Antibody Fv variants against a bacterial GIY-YIG domain-containing protein

The target was a bacterial GIY-YIG domain-containing protein, possibly a single domain of it. The site spanned strands and their neighbouring loops and helices, mixing hydrophobic and charged side chains. All structures and outcomes here were computed predictions, unchecked by experiment.

Target: MDKHYVYILKCKDNSLYTGWTTDIEKRLKAHNSGKGAKYTKSRKPVELVYKEEFDNKSDALRREAAIKSLTRKQKLALINKH

Starting Fv: VH: QVQLQQSGPRLVRPSQTLSLTCAISGDSISRMVNSWSWIRQSPSRGLEWLGRTYLKYRWLNDYAVSVKSRITVNPDTSRNQFTLQLNSVTPEDTALYYCARFNTIHDYFDIWGQGTLVTVSS VL: QSALTQPASVSGSPGQSITISCTGTSSEIGENNAISWYQQHPDKAPKVLLYEVSKRPSGVSSRFSGSKSGNTASLTISGLQAEDQADYHCSSHVSFDYVVFGGGTKLTVL

In silico complex, binder last:
Amino acid sequence: MDKHYVYILKCKDNSLYTGWTTDIEKRLKAHNSGKGAKYTKSRKPVELVYKEEFDNKSDALRREAAIKSLTRKQKLALINKH
Amino acid sequence: QVQLQQSGPRLVRPSQTLSLTCAISGDSISRMVNSWSWIRQSPSRGLEWLGRTYLKYRWLNDYAVSVKSRITVNPDTSRNQFTLQLNSVTPEDTALYYCARFNTIHDYFDIWGQGTLVTVSS
Amino acid sequence: QSALTQPASVSGSPGQSITISCTGTSSEIGENNAISWYQQHPDKAPKVLLYEVSKRPSGVSSRFSGSKSGNTASLTISGLQAEDQADYHCSSHVSFDYVVFGGGTKLTVL
Repeated sequence: MDKHYVYILKCKDNSLYTGWTTDIEKRLKAHNSGKGAKYTKSRKPVELVYKEEFDNKSDALRREAAIKSLTRKQKLALINKH
Repeated sequence: QVQLQQSGPRLVRPSQTLSLTCAISGDSISRMVNSWSWIRQSPSRGLEWLGRTYLKYRWLNDYAVSVKSRITVNPDTSRNQFTLQLNSVTPEDTALYYCARFNTIHDYFDIWGQGTLVTVSS
Repeated sequence: QSALTQPASVSGSPGQSITISCTGTSSEIGENNAISWYQQHPDKAPKVLLYEVSKRPSGVSSRFSGSKSGNTASLTISGLQAEDQADYHCSSHVSFDYVVFGGGTKLTVL
């Protein structure tokens, strides 16, 4: 069964990007080839610094929205915790 | 507090494999925010980054071009440690070897092992 | 990969300021803010002084400051003290799969 991931990337300019995917490796390659998102296209290369796994899409999307609403400081606290 | 404790032989003969171990206490090798490197230092070349291991969507490695054909860095999650293997050594591999933790958010080495002087000679 | 270029040695008297340079390519320094500096006393492991060009970790004296102009990063030590006598190394995380160090600078406090 498909797993759903919410993830955080560190961009070249040290900004943090939050996203959702079912395949982290494929999505990371897309970001680094300029085919991932408008935000990351100009900020390559990007590095995976956080992930959470979910059994269903709706839980992942709810969590993605929650993480996107965090400040940078709060995102860093989340990353450093695990 | 986080500590890196190194172990391994100090004398290695030419053509053999140099093997070192770095044991981690106070942190997990599996934390995604960190990567785990080997760095060596000699009077002629200064500090030289050799390679690393780290966990993202799977365990990954990166190696310096100068040693890529001879180096392996392996994690051991059950023992919370990582190793260096450098094959086919010559006297030019004589150096003080460090393991170090790299913070991938802020891009610096924040914790270093104590160093192991490895001599390669007959 | 070539080491970043640092002067082999610098010296200063107590109370003075000194600056150590670290020069590389645009990908190593000019367009890259993943630059850090390390202090190494004899027979000790390196210890980080600065990261992200100019940021200090907790516990590092404000006498250590950093800057970057063009392809040259600089470490400045103000109010020089005897214990500042050490080797200083710069480093750049050029990409997610590559780290380079400078050749190192020996600081002598006169």

Binder residues are marked HC (heavy chain) or LC (light chain), and unmarked residues are the target's. Numbering is sequential along each chain and follows no antibody scheme.

1. Under HC V33P + HC D107F, interaction with the target was predicted to be strongly disfavoured relative to the start. HC Val33 in CDR-H1 had rested against Ile79, and HC Asp107 in CDR-H3 had formed a salt bridge with Lys10 while lying near the like-charged Glu47. The variant could not be placed reliably. Proline may have distorted its loop, and phenylalanine could not pair with lysine, but neither effect was isolated.

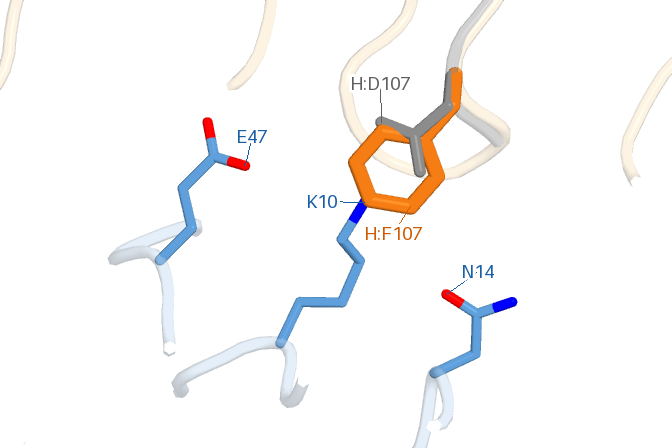
HC D107F on the earlier design's pose, with the old side chain gray, the new one orange, and target Lys10, Asn14 and Glu47 blue. Each close-up shows one of several predicted models, with close polar atoms joined by dashes; the text goes by what most predictions agree on, which may be fewer bonds.

2. Relative to the start, HC R58F + HC I105E + LC F96L was expected to bind far worse. HC Arg58 in CDR-H2 had paired with Glu25, HC Ile105 in CDR-H3 had nestled against Val49 and Ile79, and LC Phe96 in CDR-L3 had covered Pro45. No dependable pose emerged. Putting a carboxylate against hydrophobic side chains was one plausible cost.

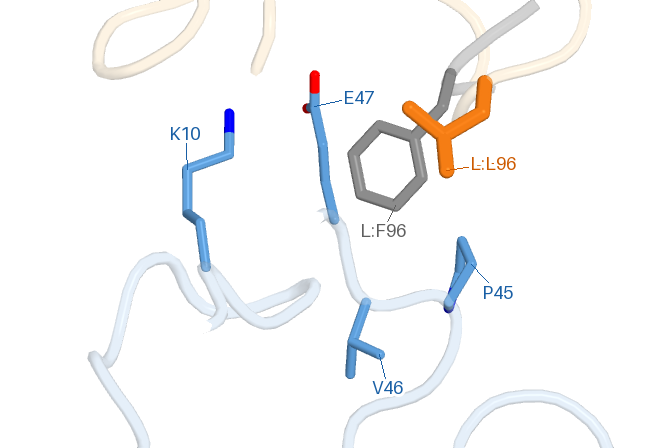
LC F96L on the earlier design's pose, beside target Lys10, Pro45, Val46 and Glu47.

3. For predicted binding, HC K56D was very harmful. HC Lys56 in CDR-H2 had lain along Glu47 and Leu48, forming a salt bridge with the former and a hydrogen bond to the latter's backbone. The variant's placement was uncertain. Aspartate probably faced repulsion from Glu47, and its side chain could not donate that hydrogen bond.

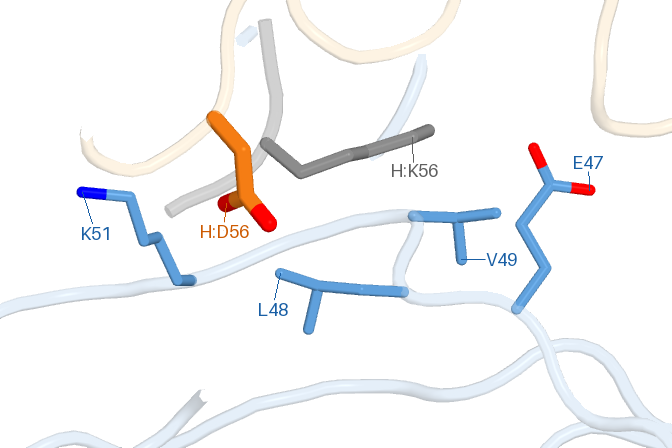
HC K56D on the earlier design's pose, beside target Glu47, Leu48, Val49 and Lys51.

4. HC Y57N — predicted call: far worse. HC Tyr57 in CDR-H2 had leaned on the helical residues Ile24 and Glu25, and with asparagine the model found no convincing arrangement. A small polar amide probably could not replace the ring's broad packing surface.

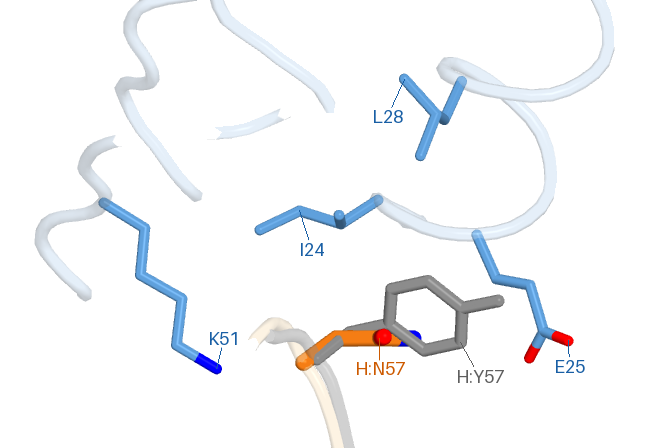
HC Y57N with target Ile24, Glu25, Leu28 and Lys51.

5. Entry — HC M32T + HC Y57L + LC F96Y: a large predicted regression from the start. HC Met32 in CDR-H1 had stretched along the strand from Leu48 to Lys51. The edits shortened that side chain, removed the ring beside Ile24 and added a hydroxyl near Pro45. Without a trustworthy pose, their contributions remained unresolved.

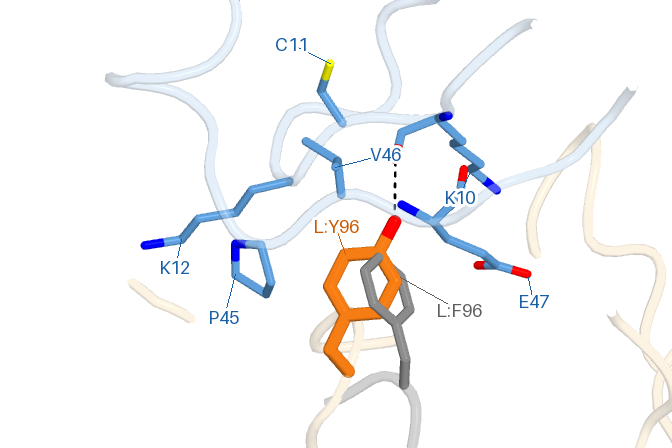
LC F96Y with target Lys10 to Lys12 and Pro45 to Glu47.

6. The model said HC Y57F + LC F96Y greatly weakened the interface. Both positions stayed aromatic, with a hydroxyl removed near Ile24 and Glu25 and another added near Pro45, yet the binder had no well-defined placement. The earlier contacts did not explain so large an effect.

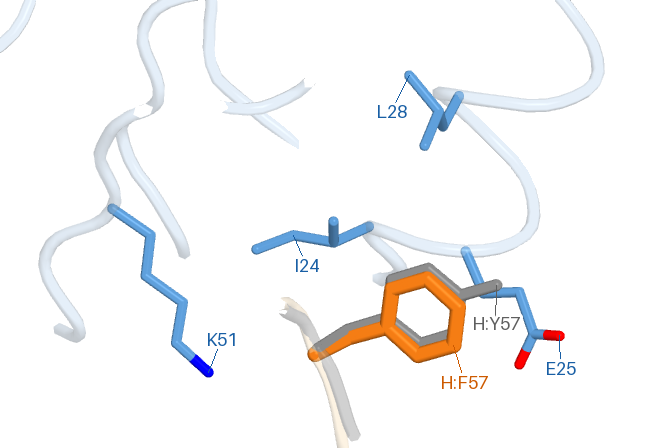
HC Y57F with target Ile24, Glu25, Leu28 and Lys51.

7. Under HC M32T + HC Y57L + HC D107F, the modelled interaction was heavily disfavoured. The new contacts could not be read reliably. Reduced packing on the Leu48 strand, a poorer fit at Ile24 and loss of the Lys10 salt bridge could each have contributed. The start remained the best design so far.

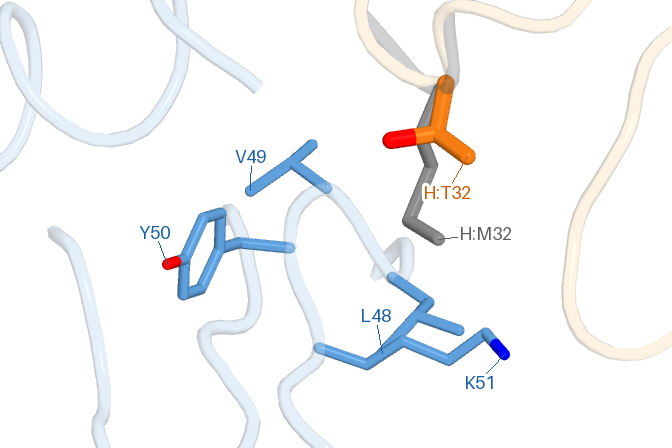
HC M32T on the earlier design's pose, beside target Leu48 to Lys51.

8. Relative to the best design so far, HC T104N + LC H93R was predicted to bind far better. HC Asn104 in CDR-H3 kept the backbone hydrogen bond that threonine had made to Lys10. In CDR-L3, LC His93 had lacked a consistent contact, whereas LC Arg93 formed a salt bridge with Glu47, despite sitting near the positive Lys10. LC Phe96 also gained packing against Lys10 and Cys11. The new charge pair and wider packing plausibly helped, although neither edit was tested alone. Both were carried forward.

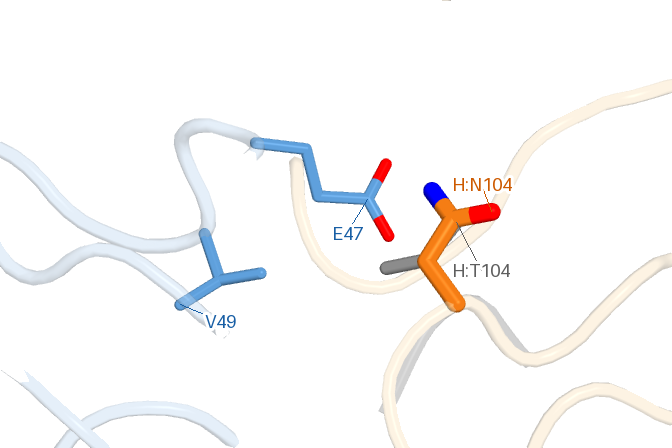
HC T104N with target Glu47 and Val49.

9. For computed binding, HC M32V + HC K56Q + LC E31D was beneficial. HC Val32 still touched Leu48 and Val49 but gave up methionine's reach to Tyr50 and Lys51. HC Gln56 preserved lysine's packing on Leu48 and the hydrogen bond to its backbone, suggesting that a neutral donor could serve where aspartate had not. In CDR-L1, LC Glu31 had only grazed Lys12, and LC Asp31 made no lasting contact.

Elsewhere, HC Arg31 gained hydrogen bonds to the backbones of Ile79 and His82, HC Ile105 shifted from Ile79 to Leu76, and HC Arg58 lost its salt bridge with Glu25. The benefit may have come from this resettling. All three edits were kept.

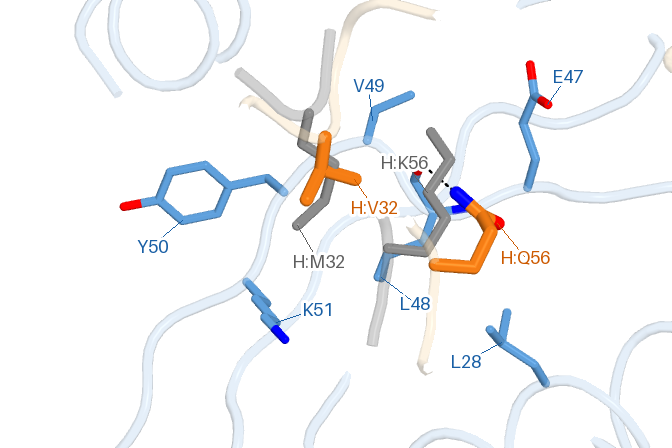
HC M32V + HC K56Q with target Leu28 and Glu47 to Lys51.

10. HC Y57V + LC E52R + LC R93N — predicted call: far worse than the step 9 design. HC Tyr57 had by then reached Leu28 as well as Ile24 and Glu25, and valine fell short of Leu28. In CDR-L2, LC Arg52 packed against Asn14, which glutamate had merely brushed, but brought positive charge near Lys10. LC Asn93 lost the Glu47 salt bridge.

LC Ser95 gained a hydrogen bond to Glu47, but HC Asn104 lost its packing there, and Lys10 lost its hydrogen bond to the HC Ile105 backbone and its packing with LC Phe96. Less helix coverage and poorer charge matching were both plausible causes.

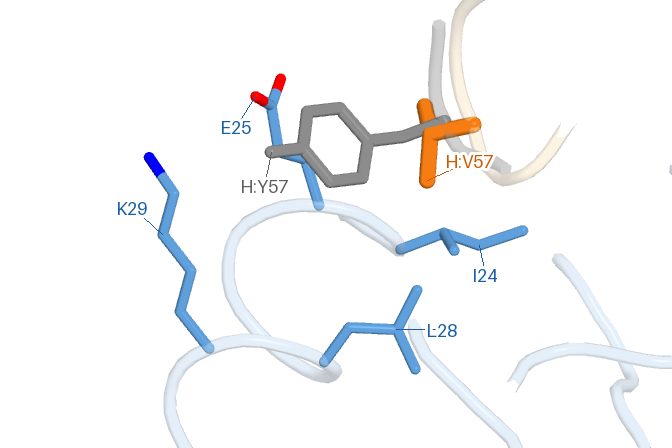
HC Y57V with target Ile24, Glu25, Leu28 and Lys29.

11. Entry — HC V32I + HC Y57R: a steep computed regression from the best design so far. HC Val32 had fitted against Leu48 and Val49, and HC Tyr57 against the helix, but the variant's position was unresolved. Arginine might have suited Ile24 and Leu28 poorly despite the nearby Glu25, although an effect of isoleucine could not be excluded.

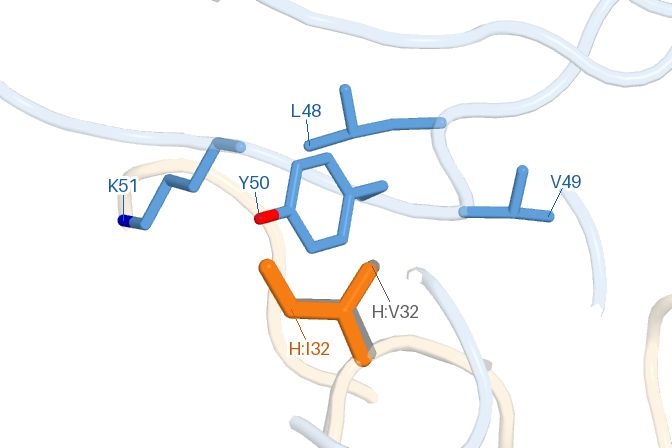
HC V32I with target Leu48 to Lys51.

12. The model said LC E52L strengthened the interface. LC Leu52 settled against Asn14, where glutamate had made only glancing contact. HC Ile105 gained a backbone hydrogen bond to Asn14 and regained Ile79, while HC Arg31 lost its bond to the His82 backbone. Leucine probably supplied useful packing without the positive charge that arginine had brought near Lys10. The edit was carried forward.

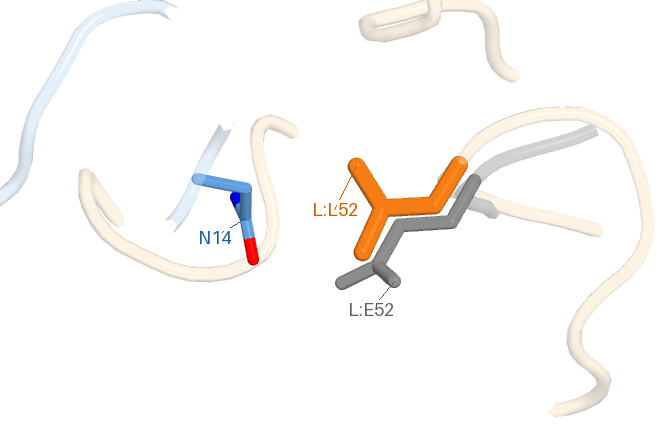
LC E52L with target Asn14.

13. Under HC V33W + HC N104W, interaction was predicted to be strongly disfavoured relative to the step 12 design. HC Val33 had contacted Ile79, while HC Asn104 had lain against Glu47 and bonded to Lys10 through its backbone. No credible pose was obtained. Either bulky indole may have crowded a space suited to a compact residue.

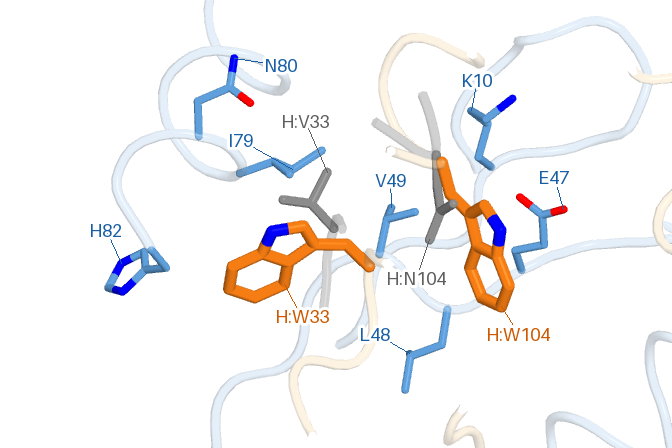
HC V33W + HC N104W with target Lys10, Glu47 to Val49, Ile79, Asn80 and His82.

14. Relative to the best design so far, HC R31F was expected to bind far worse. HC Arg31 in CDR-H1 had donated hydrogen bonds to the backbones of Ile79 and Asn80, whereas phenylalanine only rested on His82. HC Val32 gained packing on Tyr50, and HC Ile105 traded its backbone bond to Lys10 for packing. The salt bridge from HC Arg52 to Glu47 and the contact of LC Phe96 with Cys11 disappeared. The carbonyls at this helix end probably needed a donor, which phenylalanine's ring lacked.

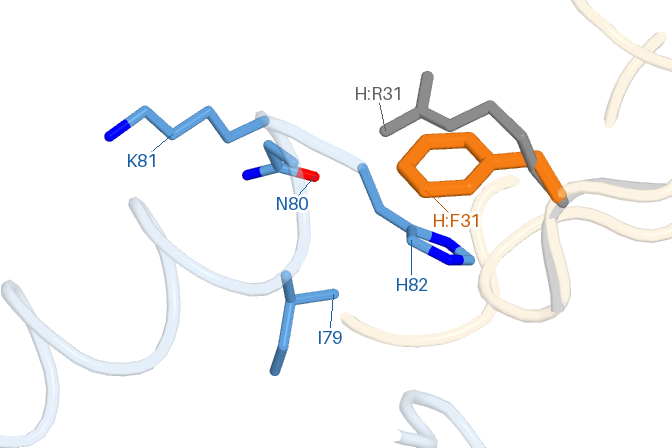
HC R31F with target Ile79 to His82.

15. For modelled binding, HC Y57N + LC S95Y was very harmful. HC Tyr57 had covered Ile24, Glu25 and Leu28, while LC Ser95 in CDR-L3 had scarcely reached Pro45. The variant could not be positioned with confidence. The result agreed with step 4, leaving the effect of LC Tyr95 unknown.

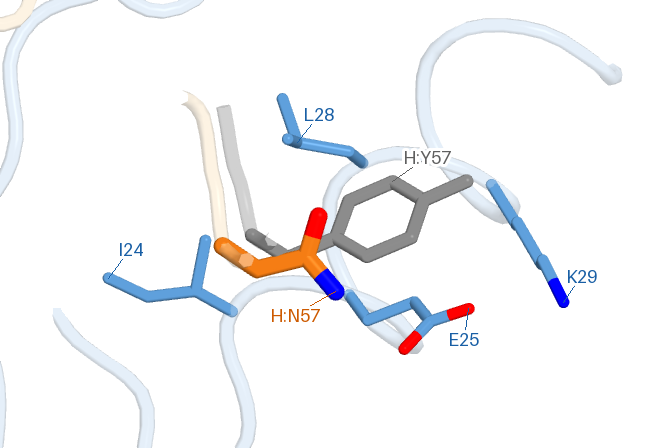
HC Y57N with target Ile24, Glu25, Leu28 and Lys29.

The overall best was the step 12 design, carrying HC M32V + HC K56Q + HC T104N + LC E31D + LC E52L + LC H93R. Its interface was modelled with confidence, and it was predicted to bind far better than the start.

Final Fv: VH: QVQLQQSGPRLVRPSQTLSLTCAISGDSISRVVNSWSWIRQSPSRGLEWLGRTYLQYRWLNDYAVSVKSRITVNPDTSRNQFTLQLNSVTPEDTALYYCARFNNIHDYFDIWGQGTLVTVSS VL: QSALTQPASVSGSPGQSITISCTGTSSEIGDNNAISWYQQHPDKAPKVLLYLVSKRPSGVSSRFSGSKSGNTASLTISGLQAEDQADYHCSSRVSFDYVVFGGGTKLTVL

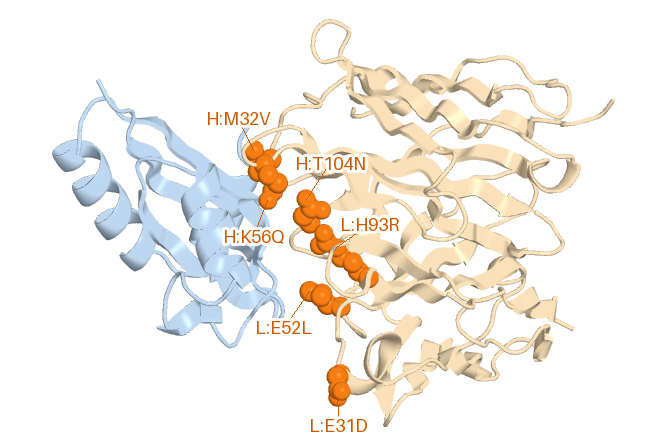
The whole final complex, with the target pale blue, the binder pale orange and side chains that differ from the start as orange spheres.

The predictions favoured hydrogen-bond donors facing the target's backbone: HC Arg31 at Ile79 and Asn80, and HC Gln56 at Leu48. They also favoured the aromatic HC Tyr57 on the Ile24 helix and the uncharged LC Leu52 beside Asn14. Single edits showed that each of these positions mattered in the model.

With less direct support, they favoured aliphatic side chains at HC 32, 33 and 105 over Leu48, Val49, Leu76 and Ile79, a compact residue at HC 104, and phenylalanine at LC 96 around Pro45. The preferred charge pattern set HC Arg52 and LC Arg93 against Glu47, and HC Asp107 against Lys10. The clearest choices to avoid were aspartate at HC 56, asparagine at HC 57 and phenylalanine at HC 31. Combined edits also cautioned against other replacements of HC Tyr57 or LC Phe96, an acid at HC 105, proline at HC 33, tryptophan at HC 33 or 104, and removing the charge at HC 107 or LC 93.